Substitutions in a nanobody against a CXXC motif protein

The target is a CXXC motif protein from Streptophyta: MVNFMLMISAELENLTNLQPQGGVDDPNFPYFFKLKCGRCGEVSQKETCVSLNDTVPLPAGRGTTHLVQKCKFCASVSTVTMIPGKGKPLTQETTESGKFSPLMLFDCRGYEPIDFVFGTGWKVESLEGTKFENVDLSSGDFSEYDEKGECPVMISNLRATFDVVK

The starting nanobody, numbered sequentially along its chain: EVQLLESGGGLVQPGGSLRLSCAASGFTFSDLFMSWVRQAPGKGPEWVSGIVLSTGRSYYADSVKGRFTISRDNSKNTLYLQMNSLRAEDTAVYYCARVFQRKRRILGWYRGQGTLVTVSS

Backbone model:
């Protein structure tokens, strides 16, 4: 079993606090990524989608998880469980230093998550407090004008990694 | 390599009209905020207008609002500025630009060579 922290980075022009629309622990925010089987190394062709609200029973025993999936190649049964409370908004201070910010922790048993997909459902705010709701990052960037701050705002150079956490 | 080429400037009488064009190459035009900036002799750069290329939402300085219209054609990587009801104070070199600014103070910009607009009798 291995814990993976989803880490994100972007360039934020006159913006801060990039995060899911309902906050860092948004129960409805869909996380899309691919899975690499830890036993045989096969990568899923389809993206997997998980969210905090979508739980399923564990195959053996009590409790729930967010994904139960059988590898098509080696038939290993594996799980992915999201662990809330570990992420924070991506701030302009973090991006100015070139650093990644944690977003969501995943307890992966039998799988390695890879290739996180930036999609819709984000929010961000200007340095003057203007809020931009339901931001779509699927094209890899976002531009708008902040009338309160009288300046353009932009998100670009989106990057994500899944980092092993001990 | 980014290149911006402005055109359409010239001499025009007060009350006249001009249409400026800016051909862009060397970058993806989608999801950028692009601007027209002008610079009169002996003055600093003045932001005139801007547009969100993906949505077409446009913004104007108070000095040109109601007289100028910014637009774009993403299929041609071209930005336009339609200037109507021109006044002598509109005389300047006009640049299309990607600007970095706070509160209308231009801190930096990528621009072309500019096109001269002269409004005089």
């Amino acid at each position: 079993m291995v814990n993976f922290m989803l880490m994100i980075s972007a360039e934020l022009e006159n913006l801060t606090n990039l995060q899911p629309q309902g906050g860092v622990d948004d129960p409805n925010f869909p996380y899309f990524f691919k899975l690499k089987c830890g036993r045989c190394g096969e990568v899923s062709q389809k993206e997997t989608c998980v969210s905090l609200n979508d739980t399923v029973p564990l195959p053996a025993g009590r409790g729930t998880t967010h994904l139960v999936q059988k590898c098509k190649f080696c038939a290993s049964v594996s799980t992915v469980t999201m662990i809330p409370g570990k992420g924070k908004p991506l701030t302009q201070e973090t991006t100015e230093s070139g650093k990644f910010s944690p977003l969501m922790l995943f307890d992966c048993r039998g799988y390695e998550p890879i290739d996180f997909v930036f999609g819709t459902g984000w929010k961000v705010e200007s340095l003057e407090g203007t809020k931009f709701e339901n931001v779509d990052l699927s094209s890899g960037d976002f531009s708008e004008y902040d009338e309160k701050g009288e300046c353009p705002v932009m998100i670009s150079n989106l990057r994500a990694t899944f980092d092993v956490v001990k | 390599e980014v290149q911006l080429l402005e055109s359409g400037g010239g001499l025009v009488q007060p009350g006249g009209s001009l249409r400026l064009s800016c051909a862009a190459s060397g970058f993806t035009f989608s999801d950028l905020f692009m601007s027209w900036v002008r610079q009169a002799p002996g003055k600093g750069p003045e932001w005139v207008s801007g547009i969100v290329l993906s949505t077409g939402r446009s913004y104007y300085a108070d000095s040109v609002k109601g007289r100028f219209t910014i637009s774009r054609d993403n299929s041609k990587n071209t930005l336009y500025l339609q200037m109507n009801s021109l006044r002598a104070e509109d005389t300047a070199v006009y640049y299309c630009a990607r600007v970095f600014q706070r509160k209308r103070r231009i801190l930096g910009w990528y621009r072309g060579q500019g096109t001269l607009v002269t409004v005089s009798s």

All structures here are computed, so every effect on binding is a prediction rather than a measurement.

Q: The nanobody's Tyr59, in CDR2, hydrogen-bonds to target Glu144 and lies against Tyr145 and Glu147. Its Lys103, in CDR3, forms a salt bridge with target Glu128 and a backbone hydrogen bond with Gly149. Would we regret ordering Y59K with K103T?

A: Probably; predicted binding gets far worse, and the starting sequence remains the parent. No reliable pose emerges. Losing both an aromatic surface and a charge pair may explain it.

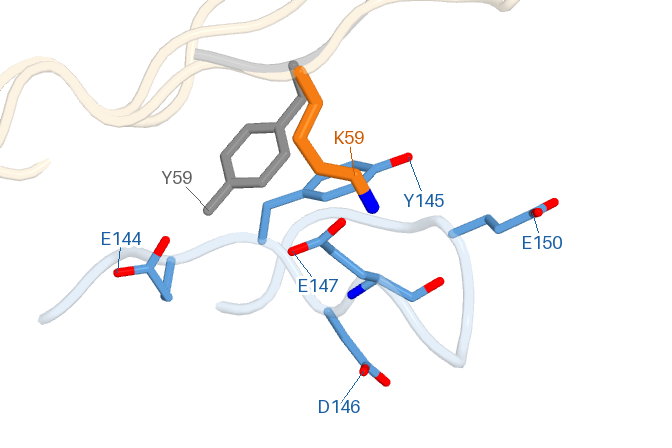
Y59K is overlaid on the parent's pose near target Glu144, Tyr145 and Glu147, with the old side chain gray, the new one orange and target residues blue. Only one of the repeated predictions is pictured each time, with dashes for its possible hydrogen bonds; the description keeps to bonds found in a majority of the models.

Q: Val52 in CDR2 rests on target Glu144, while Arg98 in CDR3 pairs with target Glu13 and touches Met154. Do V52M and R98N leave binding intact?

A: No, they are predicted to impair it. The pose is uncertain, but neutral asparagine cannot replace a salt bridge, and methionine may fit poorly where valine sits.

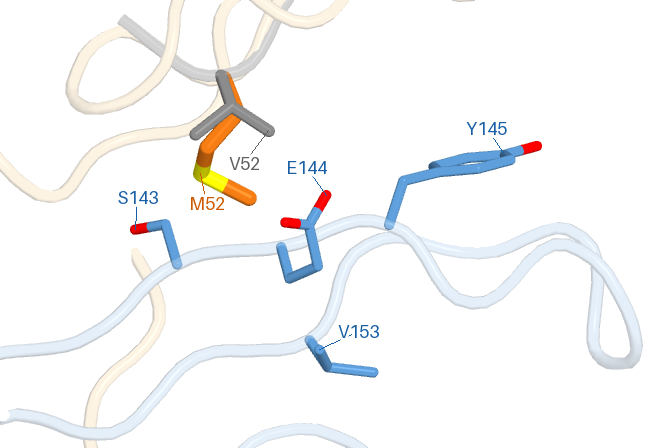
V52M is laid onto the parent's pose beside target Ser143, Glu144 and Tyr145.

Q: Y59G removes the ring lying over target Tyr145 and Glu147, and F100W enlarges a CDR3 ring that touches target Glu13. Is binding better or worse than the parent's?

A: Far worse, by prediction, with no dependable placement. Glycine probably leaves the tyrosine's patch uncovered, although the bulkier tryptophan could also contribute.

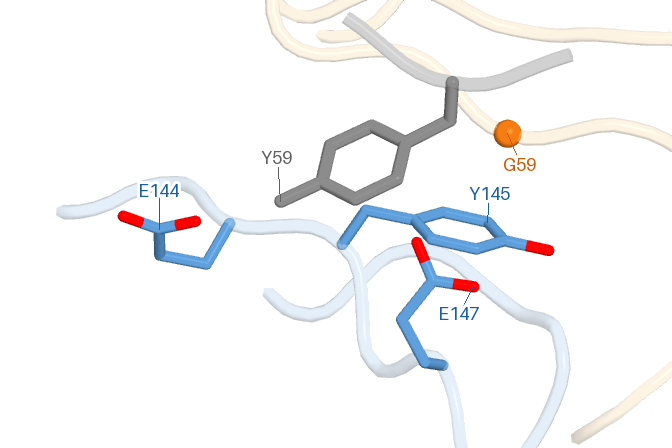
Y59G is shown with target Glu144, Tyr145 and Glu147.

Q: Ser30 in CDR1 has no steady contact, whereas the nanobody's Tyr59 hydrogen-bonds to target Glu144. Is S30V with Y59H an order we would regret?

A: Probably; computed binding weakens, and the contacts are unresolved. Histidine is aromatic and can hydrogen-bond, but it may lack tyrosine's reach. The valine's share is unknown.

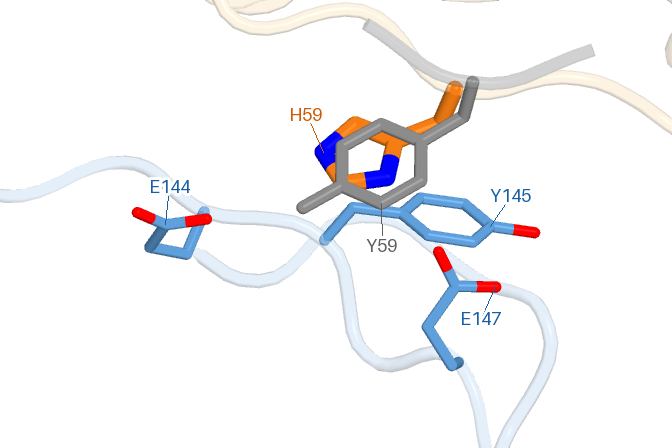
Y59H appears beside target Glu144, Tyr145 and Glu147.

Q: Leu32 in CDR1 only grazes target Ser143 and Met154, while the nanobody's Tyr59 covers target Tyr145 and Glu147. Does binding hold up under L32H and Y59I?

A: No, it is expected to suffer, and the design finds no clear pose. Isoleucine is hydrophobic but offers neither ring nor hydroxyl, and the more polar histidine may add a cost.

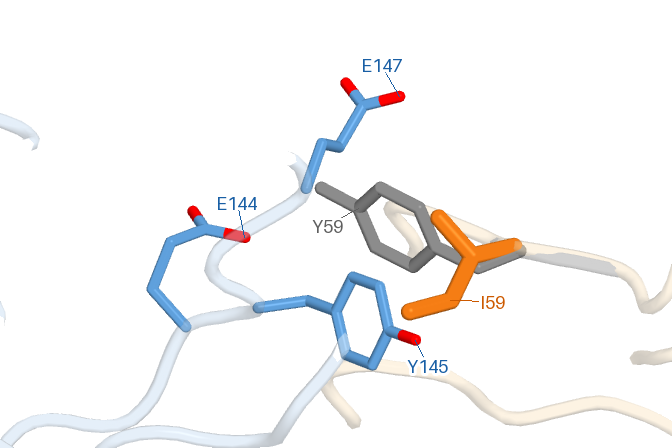
Y59I is superimposed on the parent's pose near target Glu144, Tyr145 and Glu147.

Q: Asp31 in CDR1 sits against the like charge of target Asp141, and Arg102 in CDR3 merely brushes target Asn14 and Cys151. With D31G and R102Y, does the nanobody hold the target better or worse than the parent does?

A: Better, in the prediction, and this design becomes the parent. Its Gly31 backbone hydrogen-bonds to target Ser143, and its Leu32 settles against target Met154. The new Tyr102 lies against target Leu127, Glu128 and Cys151 and hydrogen-bonds to Glu128. Relief of charge repulsion and added packing are both plausible causes.

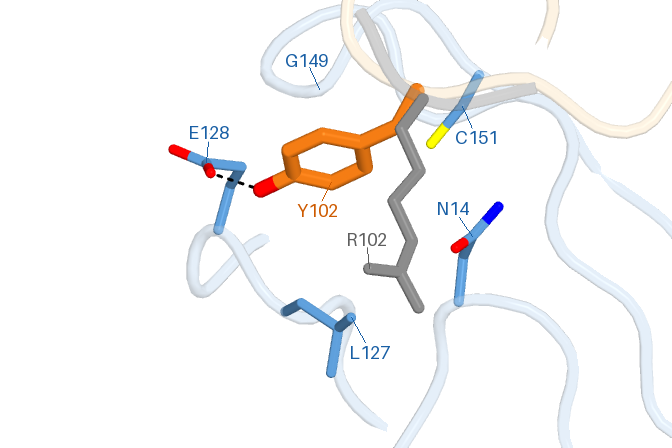
R102Y is shown among target Asn14, Leu127, Glu128 and Cys151.

Q: The parent's Val52 touches target Ser143 and Glu144, its Tyr59 hydrogen-bonds to that glutamate, and its Arg98 pairs with target Glu13. Would we be sorry to order V52L, Y59L and R98L together?

A: Probably; predicted binding falls sharply, without a trustworthy pose. Leucine side chains can supply neither the hydrogen bond nor the salt bridge, so they likely suit this acidic surface poorly.

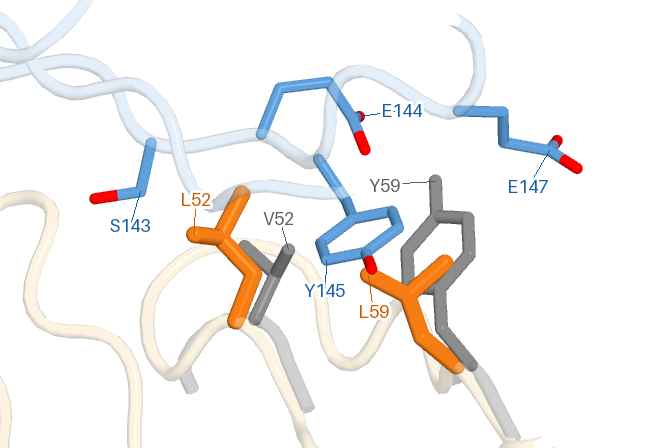
Y59L and V52L are overlaid on the parent's pose by target Ser143, Glu144, Tyr145 and Glu147.

Q: Phe33 in CDR1 nestles against target Tyr145 and Pro152. Arg104 in CDR3 holds target Glu150 through packing, a salt bridge and a backbone hydrogen bond. Do F33M and R104Y preserve binding?

A: No, modelled binding is badly impaired, and the new contacts cannot be assigned. Flexible methionine may be a poor stand-in for a flat ring against tyrosine and proline, though R104Y's effect cannot be separated.

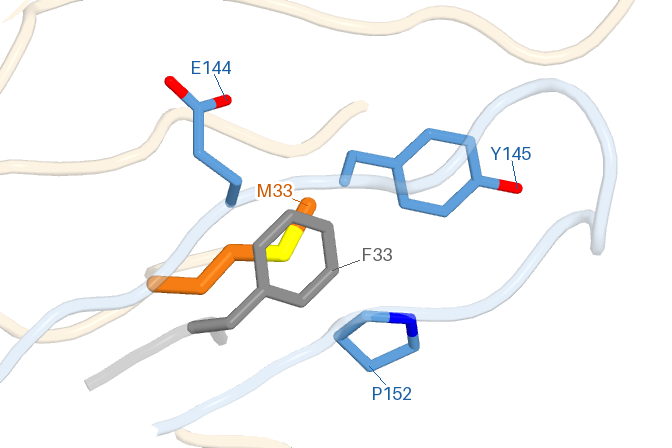
F33M appears with target Glu144, Tyr145 and Pro152.

Q: F33R and Y59K put positive charges in place of two nanobody rings that both touch target Tyr145. Does this design bind better or worse than the parent?

A: Much worse, as computed, with no settled pose. Although the target is acidic here, opposite charge apparently cannot make up for aromatic packing.

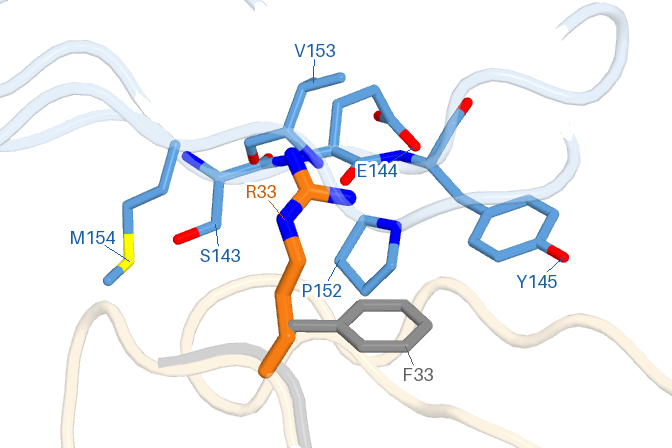
F33R is laid onto the parent's pose near target Tyr145, Pro152 and Met154.

Q: The nanobody's Leu32 leans on target Met154, and its Phe33 on target Tyr145 and Pro152. Would ordering L32F with F33N be cause for regret?

A: Probably; expected binding is far poorer. The geometry is uncertain, but small, polar asparagine likely gives up the packing, and a ring one position earlier does not seem to compensate.

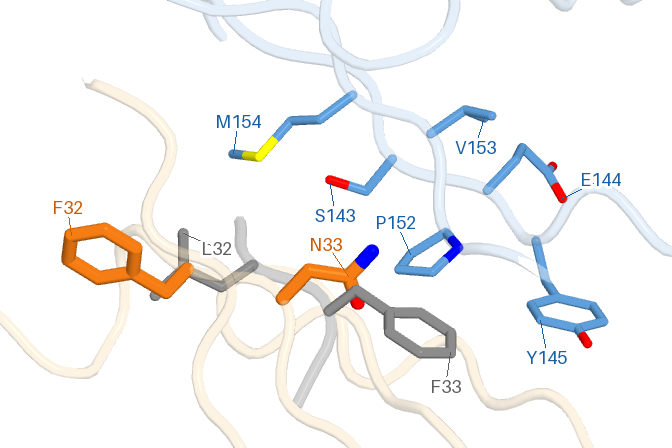
F33N and L32F are shown beside target Ser143, Tyr145, Pro152 and Met154.

Q: Arg57 in CDR2 pairs with target Glu144. In CDR3, Val99 skims target Glu13 and Pro152, and the loop's Arg104 pairs with target Glu150. Do R57Y, V99M and R104Q leave binding intact?

A: No, the prediction is a large loss, with no reliable pose to locate its cause. Removing Arg57's salt bridge is one candidate, and crowding of CDR3 by methionine is another.

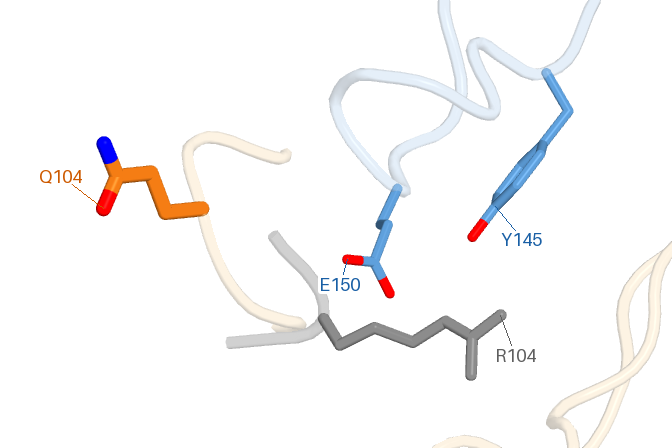
R104Q is superimposed on the parent's pose near target Tyr145 and Glu150.

Q: The parent's Gly31 backbone bonds to target Ser143, and its Phe33 meets target Tyr145 and Pro152. Is binding better or worse with G31N and F33V?

A: Far worse in the model, and the placement is unclear. Valine is probably too short to fill the ring's space, though asparagine may contribute too.

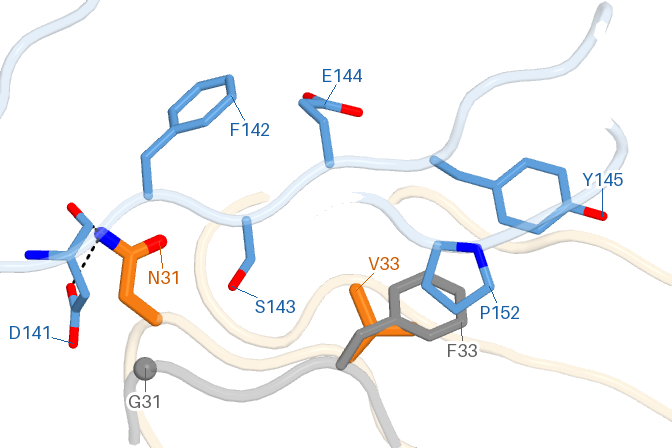
G31N and F33V appear with target Asp141, Ser143, Tyr145 and Pro152.

Q: Leu53 in CDR2 makes no lasting contact. Gln101 in CDR3 touches target Cys151 and Pro152, hydrogen-bonds to the Glu150 backbone, and bonds through its own backbone to target Asn14. Would we regret L53Q with Q101M?

A: No, predicted binding improves, and both substitutions pass into the parent. Its Gln53 has no steady contact either. Its Met101 keeps the contacts with target Asn14, Cys151 and Pro152 but loses the Glu150 bond. Elsewhere, its Lys103 now rests on target Gly149, and its Tyr59 loses the bond to target Glu144. Methionine may suit the nonpolar cysteine and proline, but the contacts do not fully explain the gain.

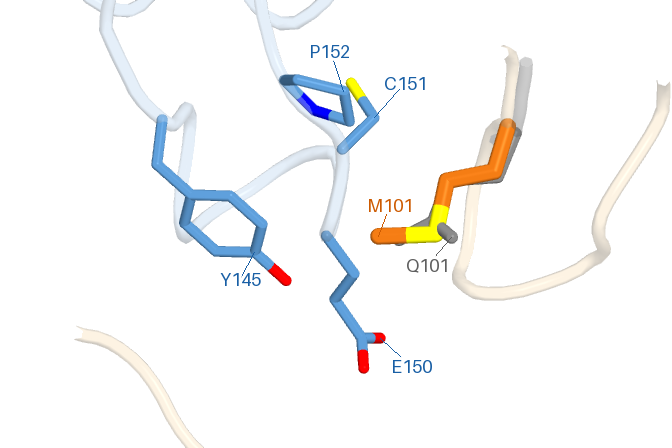
Q101M is shown among target Tyr145, Glu150, Cys151 and Pro152.

Q: The parent's Gly31 bonds to target Ser143. Its Lys103 pairs with target Glu128 and bonds to the Lys148 and Gly149 backbones, and its Arg104 grips target Glu150. Does binding survive G31I, K103R and R104G?

A: Yes, and it is predicted to improve, making this design the parent. Its Ile31 has no steady contact, but its Leu32 gains packing against target Asp141 and Ser143, and its Val52 against that serine. The new Arg103 keeps the links to target Glu128 and Gly149, while the new Gly104 keeps only the backbone bond to target Glu150. The salt bridge to Glu150 thus seems dispensable here. A closer fit around the nanobody's Leu32 may help, but no single substitution can take the credit.

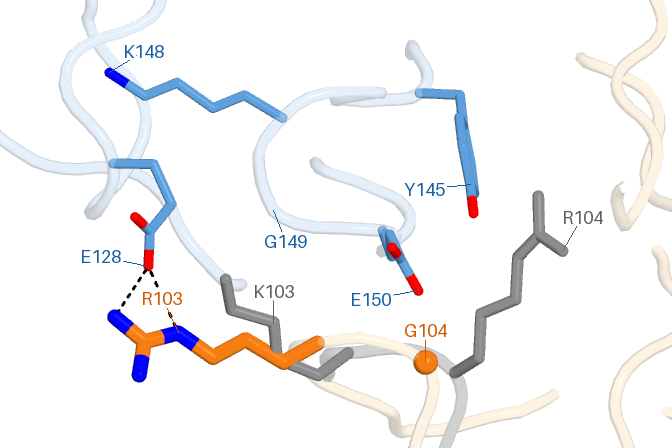
K103R and R104G appear beside target Glu128, Lys148, Gly149 and Glu150.

Q: In this parent, Leu32 contacts target Asp141, Ser143 and Met154. Its Tyr59 again bonds to target Glu144 while covering Tyr145 and Glu147, and its Tyr102 spans target Leu127, Glu128 and Cys151. Is a design with L32F, Y59I and Y102M a better or worse binder than the parent?

A: Far worse, by prediction, so the parent stays. Of those target partners, Phe32 retains only Met154, Ile59 only Tyr145, and Met102 only Cys151. Smaller gains and losses occur elsewhere, but the missing hydrogen bonds and thinner packing likely dominate.

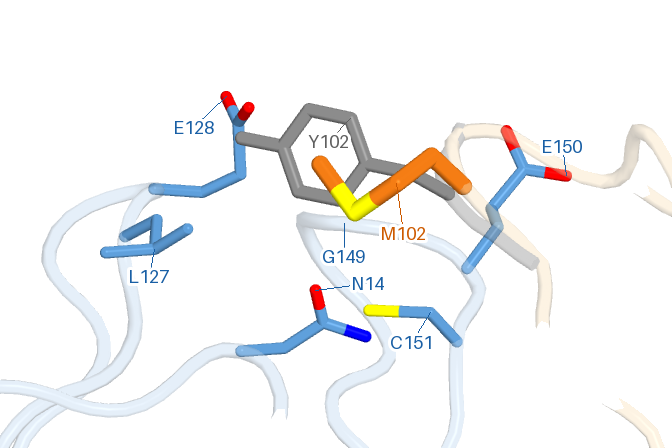
Y102M is shown with target Leu127, Glu128 and Cys151.

The best design carries D31I, L53Q, Q101M, R102Y, K103R and R104G, and is predicted to bind far better than the start: EVQLLESGGGLVQPGGSLRLSCAASGFTFSILFMSWVRQAPGKGPEWVSGIVQSTGRSYYADSVKGRFTISRDNSKNTLYLQMNSLRAEDTAVYYCARVFMYRGRILGWYRGQGTLVTVSS

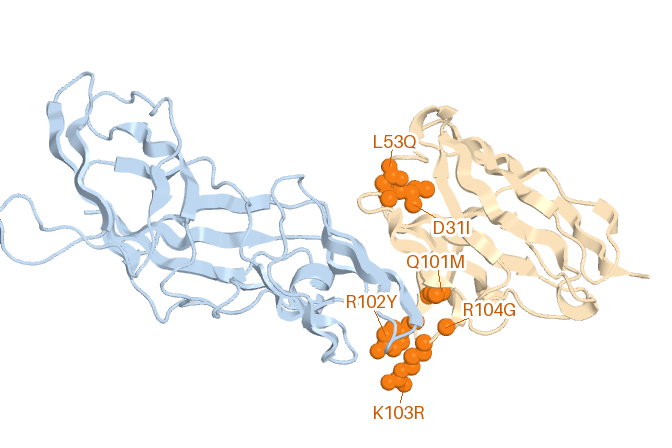
The whole final complex shows the target in pale blue and the nanobody in pale orange, with side chains that differ from the start as orange spheres.

What does this target want from a binder? The predictions favor aromatic rings around its Tyr145, supplied by the nanobody's Phe33 and Tyr59 alongside the untested framework Trp47. Every design replacing Phe33 or Tyr59 fares worse, though always with other substitutions present. The predictions also favor keeping the nanobody's Arg57, Arg98 and a positive residue at 103, facing target Glu144, Glu13 and Glu128 respectively.

In CDR3, the favored combination has methionine at 101 against target Cys151 and Pro152, tyrosine at 102 reaching target Leu127 and Glu128, and backbone hydrogen bonds from 103 and 104, with glycine sufficient at the latter. The nanobody's Leu32 and Val52 add aliphatic packing around target Ser143. The predictions argue against an acidic residue at 31 beside target Asp141, and against trading the interface rings for charged, small or aliphatic side chains.